# A nanobody against a cupin domain protein

A phenylalanine near the C-terminus stands out in this site, an aromatic ring among prolines, alanines and small polar residues. It belongs to the target, a cupin domain-containing protein from Pseudomonadota. The binder is a nanobody.

Target sequence: MKALTMRFDANDCLHLGADLSVSRGSNASPFHGFAGFTFTPVSMAGDAPHGGEMHPDGDEILYVVAGRIAVTLELDEVQTIEVGPGQGLIVPRGVWHKVHVLAPAEMVTLSPGPKLEFRAPR

Starting nanobody: QVQLVESGGGLVQAGGSLRLSCAASGFSSRPIMMAWYRQAPGKEREWVAAIFSPDGTTRYADSVKGRFTISRDNAKNTVYLQMNSLKPEDTAVYYCNVWGYDRSRTLNNYWGQGTQVTVSA

The predicted pose of the binder on its target:
């Protein structure tokens, strides 16, 4: 069996299949549409404008390389957790959340698919 | 670099219709959300409608449900607001709002300059 390698950058997202395969995904929608995990480098400079997002198909990982975010999660109580460089956050399946930018952030997300739900802006 | 150009505003009598357009450029991929907000004189800016990629899910403020329709032309990266059965209380400056990745692949929230809609009794 011959291993394939490829370089990727911030313009790419990667699909991690249930069989543990890794392939290049579409840049059209880095959050959903793939039944598996999507690995996405994200540069985020401003707050999300929607009223919340939720991944019903699995847990999500957010990992911050630079900058700082605050994530508001609708757990049993509403919590807001700051995530800075070298830190990450697990967003559990079915939990409504919203990302706020405290300082322009470079991060990586592992988002489960295929579904992603949004609430209307406020 | 990112540019949002609104058009289609104007003066219309109550019960009439207008169609707003917002042409978006400078994005590296299809925007995740495109929306319309409005601001009447002396009031806070309020959200009107939103459309999300890629499934095209739409959401509306209660005050415009059944009268306004948001839509998008993906090839032109343009969002529209069809406004029917207009009322004097719809009078406001309407702002295009786009959440998406710019050419540097930074995800940010962008606003147009606004277009005036005036509905006379």
């Amino acid at each position: 069996m011959k291993a394939l390698t490829m370089r990727f950058d911030a313009n790419d997202c990667l699909h991690l299949g249930a069989d543990l395969s890794v392939s290049r995904g579409s840049n059209a929608s880095p959050f959903h549409g793939f039944a598996g995990f999507t690995f996405t480098p994200v540069s985020m400079a401003g707050d999300a404008p929607h009223g919340g997002e939720m991944h019903p198909d699995g847990d999500e990982i957010l990992y911050v390389v630079a900058g700082r975010i605050a994530v508001t999660l609708e757990l049993d109580e509403v919590q807001t957790i700051e995530v800075g460089p070298g830190q990450g956050l697990i967003v559990p399946r079915g939990v409504w959340h919203k990302v706020h930018v405290l300082a322009p952030a470079e991060m990586v997300t592992l988002s489960p698919g295929p579904k992603l739900e949004f609430r209307a802006p406020r | 670099q990112v540019q949002l150009v609104e058009s289609g505003g104007g003066l219309v009598q109550a019960g009439g219709s207008l169609r707003l357009s917002c042409a978006a450029s400078g994005f590296s991929s299809r925007p995740i959300m495109m929306a319309w907000y409005r601001q009447a004189p002396g009031k806070e800016r309020e959200w009107v409608a939103a459309i999300f990629s890629p499934d095209g899910t739409t959401r509306y403020a209660d005050s415009v449900k059944g009268r306004f329709t948001i839509s998008r032309d993906n090839a032109k990266n343009t969002v529209y607001l069809q406004m029917n059965s207009l009322k004097p209380e719809d009078t406001a400056v309407y702002y295009c709002n786009v959440w998406g990745y710019d050419r540097s692949r930074t995800l940010n929230n962008y606003w147009g300059q606004g277009t005036q809609v005036t509905v006379s009794a």

Numbering runs sequentially along each chain, not by an antibody scheme. Every structure here is a model, and every verdict on binding is a prediction computed from the modelled interface. Each mutant is made from the best design so far, the incumbent, and compared with it.

## The binder's central face and CDR1

The binder's Ala50, in CDR2, rests against the target's Pro121, while Trp99, in CDR3, lies against the target's Ala48, Pro49 and His50. What is the verdict on Ala50 to Leu together with Trp99 to Ile: tighter, looser or the same?

Prediction: Much looser. The mutant has no reliable modelled pose, so no new contacts can be read. Crowding by leucine or loss of the ring could each be responsible.

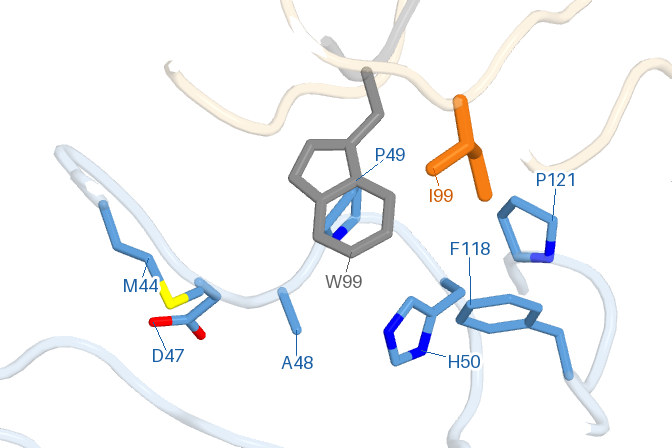
Trp99 to Ile near the target's Ala48, Pro49 and His50, with the old side chain gray, the new one orange and target residues blue. The close-ups each come from a single predicted structure, whose polar contacts are dashed; some don't hold up in repeat predictions, and the text doesn't count them.

Arg30, in the binder's CDR1, only grazes the target's Ala28. Does Arg30 to Ile improve predicted binding?

Prediction: No, it is roughly neutral. Isoleucine grazes Ala28 too, so the position is probably too peripheral for its charge to matter. The incumbent stays.

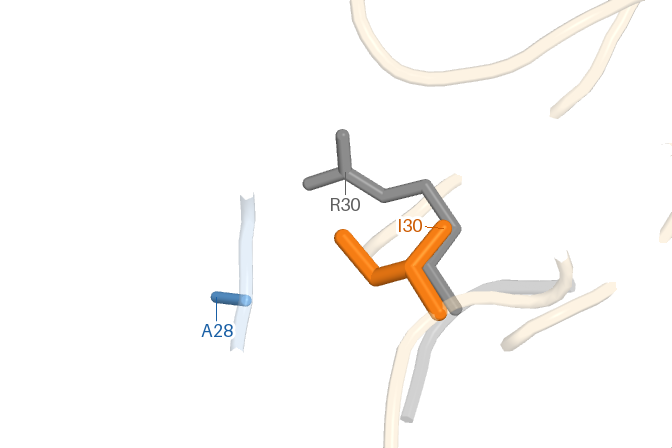
Arg30 to Ile beside the target's Ala28.

Return to the binder's Trp99, spread over the target's Ala48, Pro49 and His50. How would you describe the impact of Trp99 to Val alone?

Prediction: Strongly negative, most likely. Again the model cannot place the binder with confidence. Valine is hydrophobic but short, which suggests that this surface needs the breadth of the indole ring.

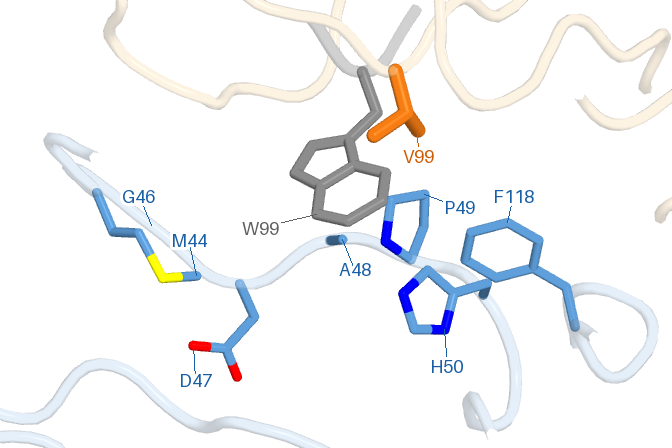
Trp99 to Val near the target's Ala48, Pro49 and His50.

## The target's Ser43 strand and the rim of the site

The binder's Tyr101 brushes the target's Phe31 and Val42. Its Leu107 lies against the target's Met44 and forms backbone-to-backbone hydrogen bonds with Ser43 and Ala45. If Tyr101 to Phe and Leu107 to Ile were made together, would predicted binding suffer?

Prediction: No, it would hold steady. Phe101 settles against the target's Pro30, Phe31 and Val42, and Ile107 keeps leucine's contacts. The added packing brings no net gain, and neither replacement is kept.

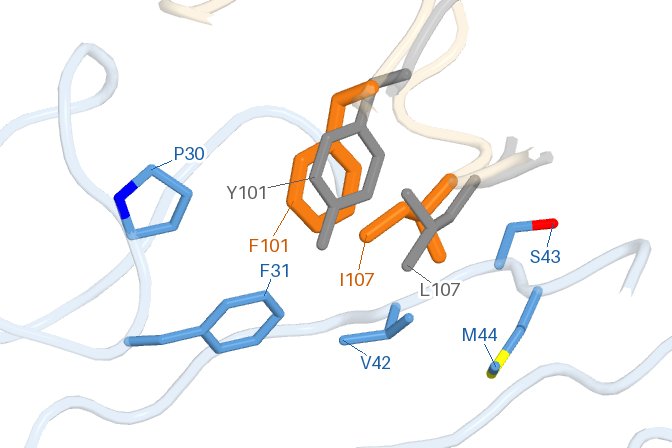
Leu107 to Ile and Tyr101 to Phe, with the target's Pro30, Phe31, Val42, Ser43 and Met44.

The binder's Ser29 has only a glancing contact with the target's Asn27. Would Ser29 to His strengthen the modelled grip?

Prediction: No, binding stays roughly where it was. Histidine does reach the target's Asn27 and Pro30, but contact at the rim is probably worth little. Serine remains.

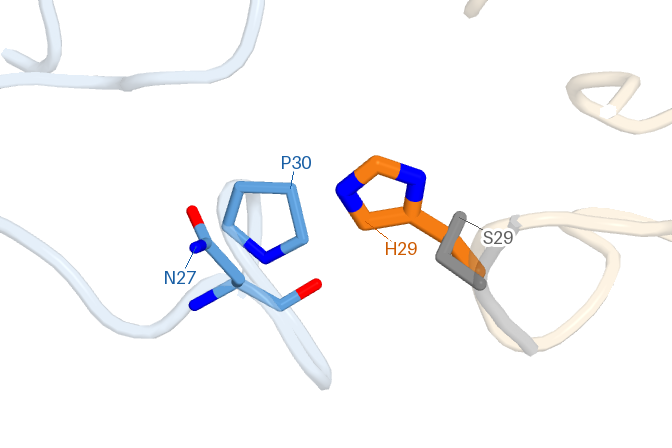
Ser29 to His beside the target's Asn27 and Pro30.

Consider the binder's Leu107 by itself, paired with the target's Ser43 and Ala45 and touching Met44. Does Leu107 to Met strengthen the predicted hold?

Prediction: No, it is about the same, and leucine stays. Methionine keeps the Ser43 bond and the Met44 contact, though the Ala45 bond drops out. Pairing through the main chain plausibly leaves some freedom in the side chain.

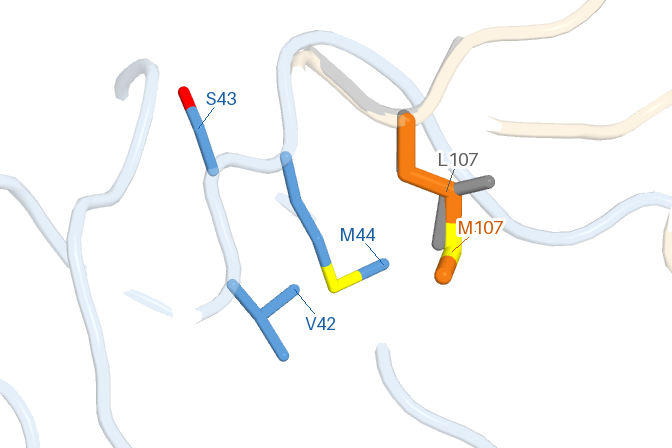
Leu107 to Met along the target's Val42, Ser43 and Met44.

Next door, the binder's Asn108 skims the target's Ala45 and Gly46. Give a verdict on Asn108 to Thr: tighter, looser or the same?

Prediction: The same, so the incumbent stands. Threonine makes no lasting contact, and the binder's Leu107 loses its bond to Ala45. That bond again appears dispensable.

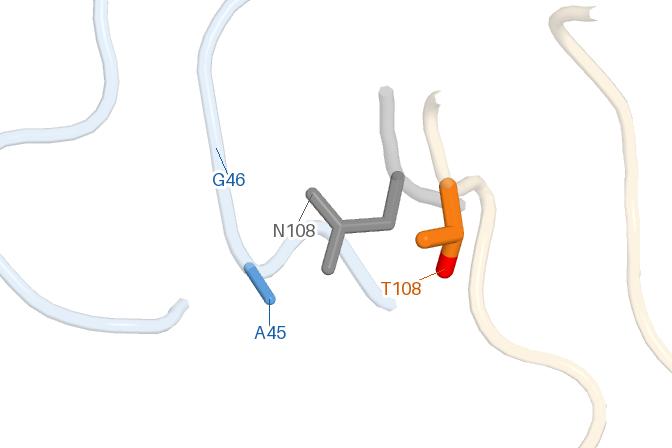
Asn108 to Thr near the target's Ala45 and Gly46.

The binder's Pro54, in CDR2, sits against the target's Ser29 and His32, and its Thr106 touches and hydrogen-bonds to the target's Ser43. Does Pro54 to Lys with Thr106 to Asp improve predicted binding?

Prediction: No, it makes binding worse. Lys54 lies against the target's Leu116 instead, Asp106 hardly meets Ser43, and the bond from the binder's Leu107 to Ala45 goes. Neither new charge finds a partner, which may be costly, but the blame cannot be divided.

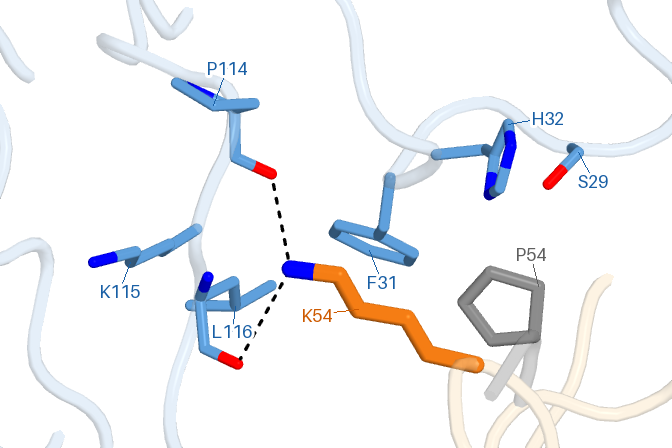
Pro54 to Lys near the target's Ser29, His32 and Leu116.

## Around the target's Pro49

The binder's Asn97, at the base of CDR3, just reaches the target's Pro49. How would you describe the impact of Asn97 to Ser?

Prediction: Positive, most likely, and this mutant becomes the incumbent. Serine has no steady contact with the target, but the binder's Met33 now reaches the target's His50. The benefit may be indirect, with a smaller residue letting its neighbours settle.

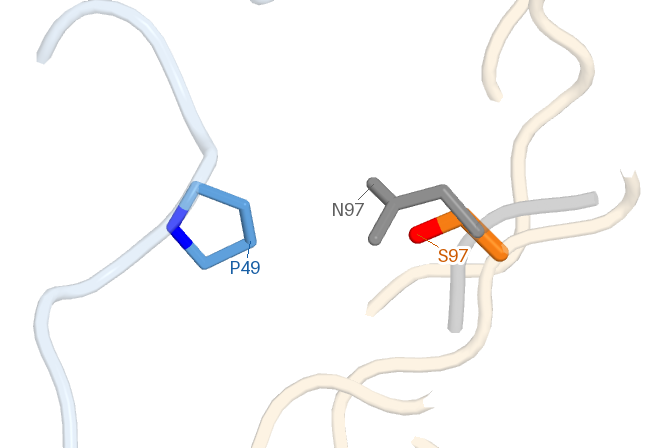
Asn97 to Ser near the target's Pro49.

The binder's Met33 now touches the target's Pro49, His50 and Pro121, while Ser29 still grazes the target's Asn27. If Ser29 to Glu and Met33 to Val were made, would predicted binding suffer?

Prediction: Yes, badly. Glu29 has no steady contact, and Val33 retains only Pro49. The binder's Trp99 gains contact with the target's Met44 and a hydrogen bond to the Gly46 backbone, without rescuing the mutant. Losing methionine's reach is the likelier cause, although the glutamate may contribute.

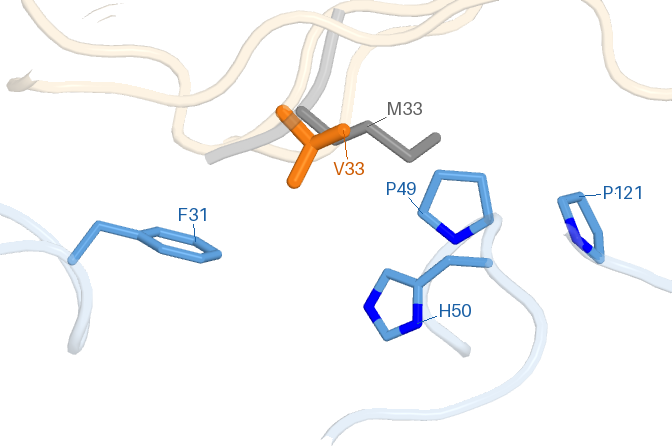
Met33 to Val among the target's Pro49, His50 and Pro121.

The binder's Trp99 still covers the target's Ala48, Pro49 and His50. Would Trp99 to Asn strengthen the modelled grip?

Prediction: No, it weakens the grip. Asparagine touches only Pro49, and the binder's Met33 loses His50, despite a new hydrogen bond from the binder's Asn109 to the target's Asp47 backbone. Like valine, asparagine seems too small to cover the patch. The drop is milder here, though the incumbent has also changed.

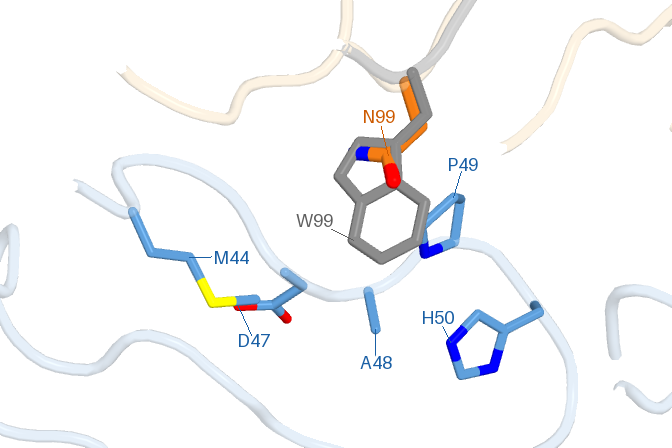
Trp99 to Asn near the target's Ala48, Pro49 and His50.

## Around the target's Phe118 and along the Ser43 strand

In the incumbent, the binder's Pro54 rests on the target's His32. Does Pro54 to Asn strengthen the predicted hold?

Prediction: Yes, it strengthens binding, and Asn54 joins Ser97 in the incumbent. Asparagine hydrogen-bonds to the backbone of the target's Leu116 and lies against Phe118. Proline has no hydrogen bond donor, so a short amide probably suits this stretch of main chain better.

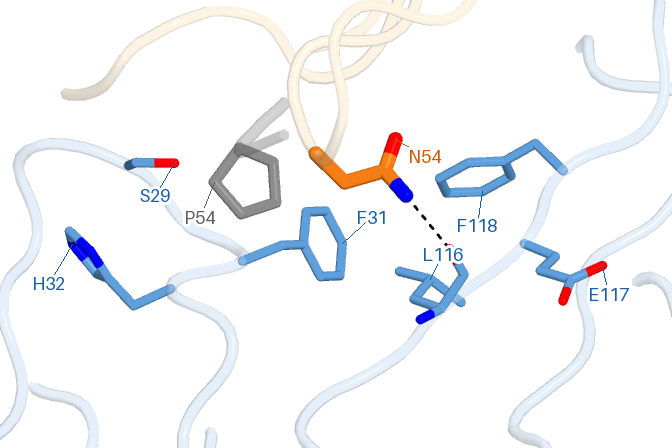
Pro54 to Asn near the target's His32, Leu116 and Phe118.

The binder's Ile32 sits against the target's Phe31 and Phe118, and its Leu107 pairs with the backbone of the target's Ser43 and Ala45. What is the verdict on Ile32 to Glu with Leu107 to Val: tighter, looser or the same?

Prediction: Looser. Val107 keeps both bonds and touches the target's Met44, but Glu32 only skims Phe31, His32, Leu116 and Phe118. The binder's Trp99 trades the target's His50 for Met44 and Asp47, and its Tyr101 loses Pro30. A carboxylate between aromatic rings is the natural suspect, though it is not tested alone.

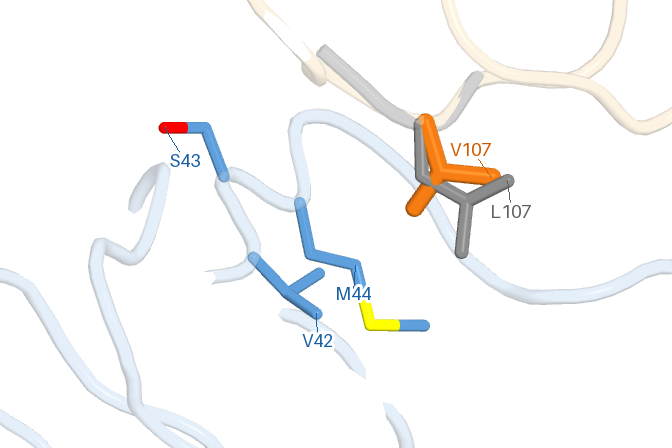
Leu107 to Val along the target's Val42, Ser43 and Met44.

The binder's Arg59 lies against the target's Ala120, and its Thr106 still touches and hydrogen-bonds to the target's Ser43. Does Arg59 to Lys with Thr106 to Ile improve predicted binding?

Prediction: Yes, and both replacements enter the incumbent. Lys59 lies along the target's Arg119 and Ala120. Ile106 gives up Ser43 to rest on Ala45, while the binder's Tyr101 loses the target's Pro30. Better nonpolar packing may outweigh the lost bond, but neither replacement can claim the credit alone.

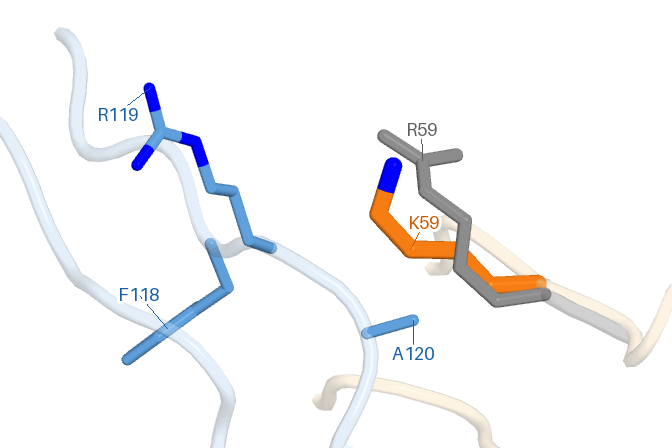
Arg59 to Lys beside the target's Phe118, Arg119 and Ala120.

The binder's Phe52 touches the target's His50 and Phe118, and its Ile106 rests on the target's Ala45. How would you describe the impact of Phe52 to Trp with Ile106 to Thr?

Prediction: Negative, most likely. Trp52 spreads across the target's Phe118, Arg119, Ala120 and Pro121 but leaves His50. Thr106 regains the Ser43 bond, and the binder's Asn108 loses its contact with Ala45. Giving up His50 or Ala45 could explain the loss.

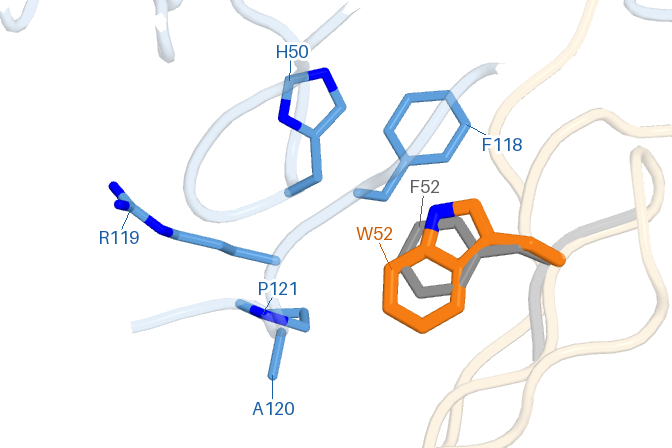
Phe52 to Trp among the target's His50, Phe118, Arg119, Ala120 and Pro121.

## What this target wants

The best design carries Pro54 to Asn, Arg59 to Lys, Asn97 to Ser and Thr106 to Ile. It is predicted to bind far better than the starting nanobody, with a confidently modelled interface.

Final nanobody: QVQLVESGGGLVQAGGSLRLSCAASGFSSRPIMMAWYRQAPGKEREWVAAIFSNDGTTKYADSVKGRFTISRDNAKNTVYLQMNSLKPEDTAVYYCSVWGYDRSRILNNYWGQGTQVTVSA

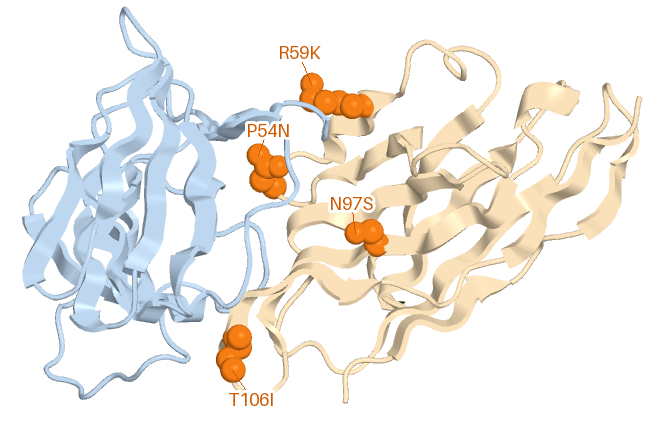
The whole final complex, with the target pale blue, the binder pale orange and the side chains that differ from the start as orange spheres.

The predictions favor a broad aromatic at binder position 99, covering the target's Ala48, Pro49 and His50, and a small serine nearby at 97. They favor asparagine at 54, bonding to the target's Leu116 backbone. The binder's nonpolar Ile32 and Phe52 meet the target's Phe118, while its Met33, Trp47 and Ala50 gather around the target's Pro121.

In CDR3, position 107 pairs with the target's Ser43 strand through its backbone and appears to accept several hydrophobic side chains. Lys59 and Ile106 are favored as a pair. Extra contact at the CDR1 rim brings no predicted gain.

Above all, the predictions argue against shrinking Trp99. With less certainty, since these replacements come in pairs, they also discourage shortening Met33, enlarging Ala50 or Phe52, and placing a charge at 32, 54 or 106.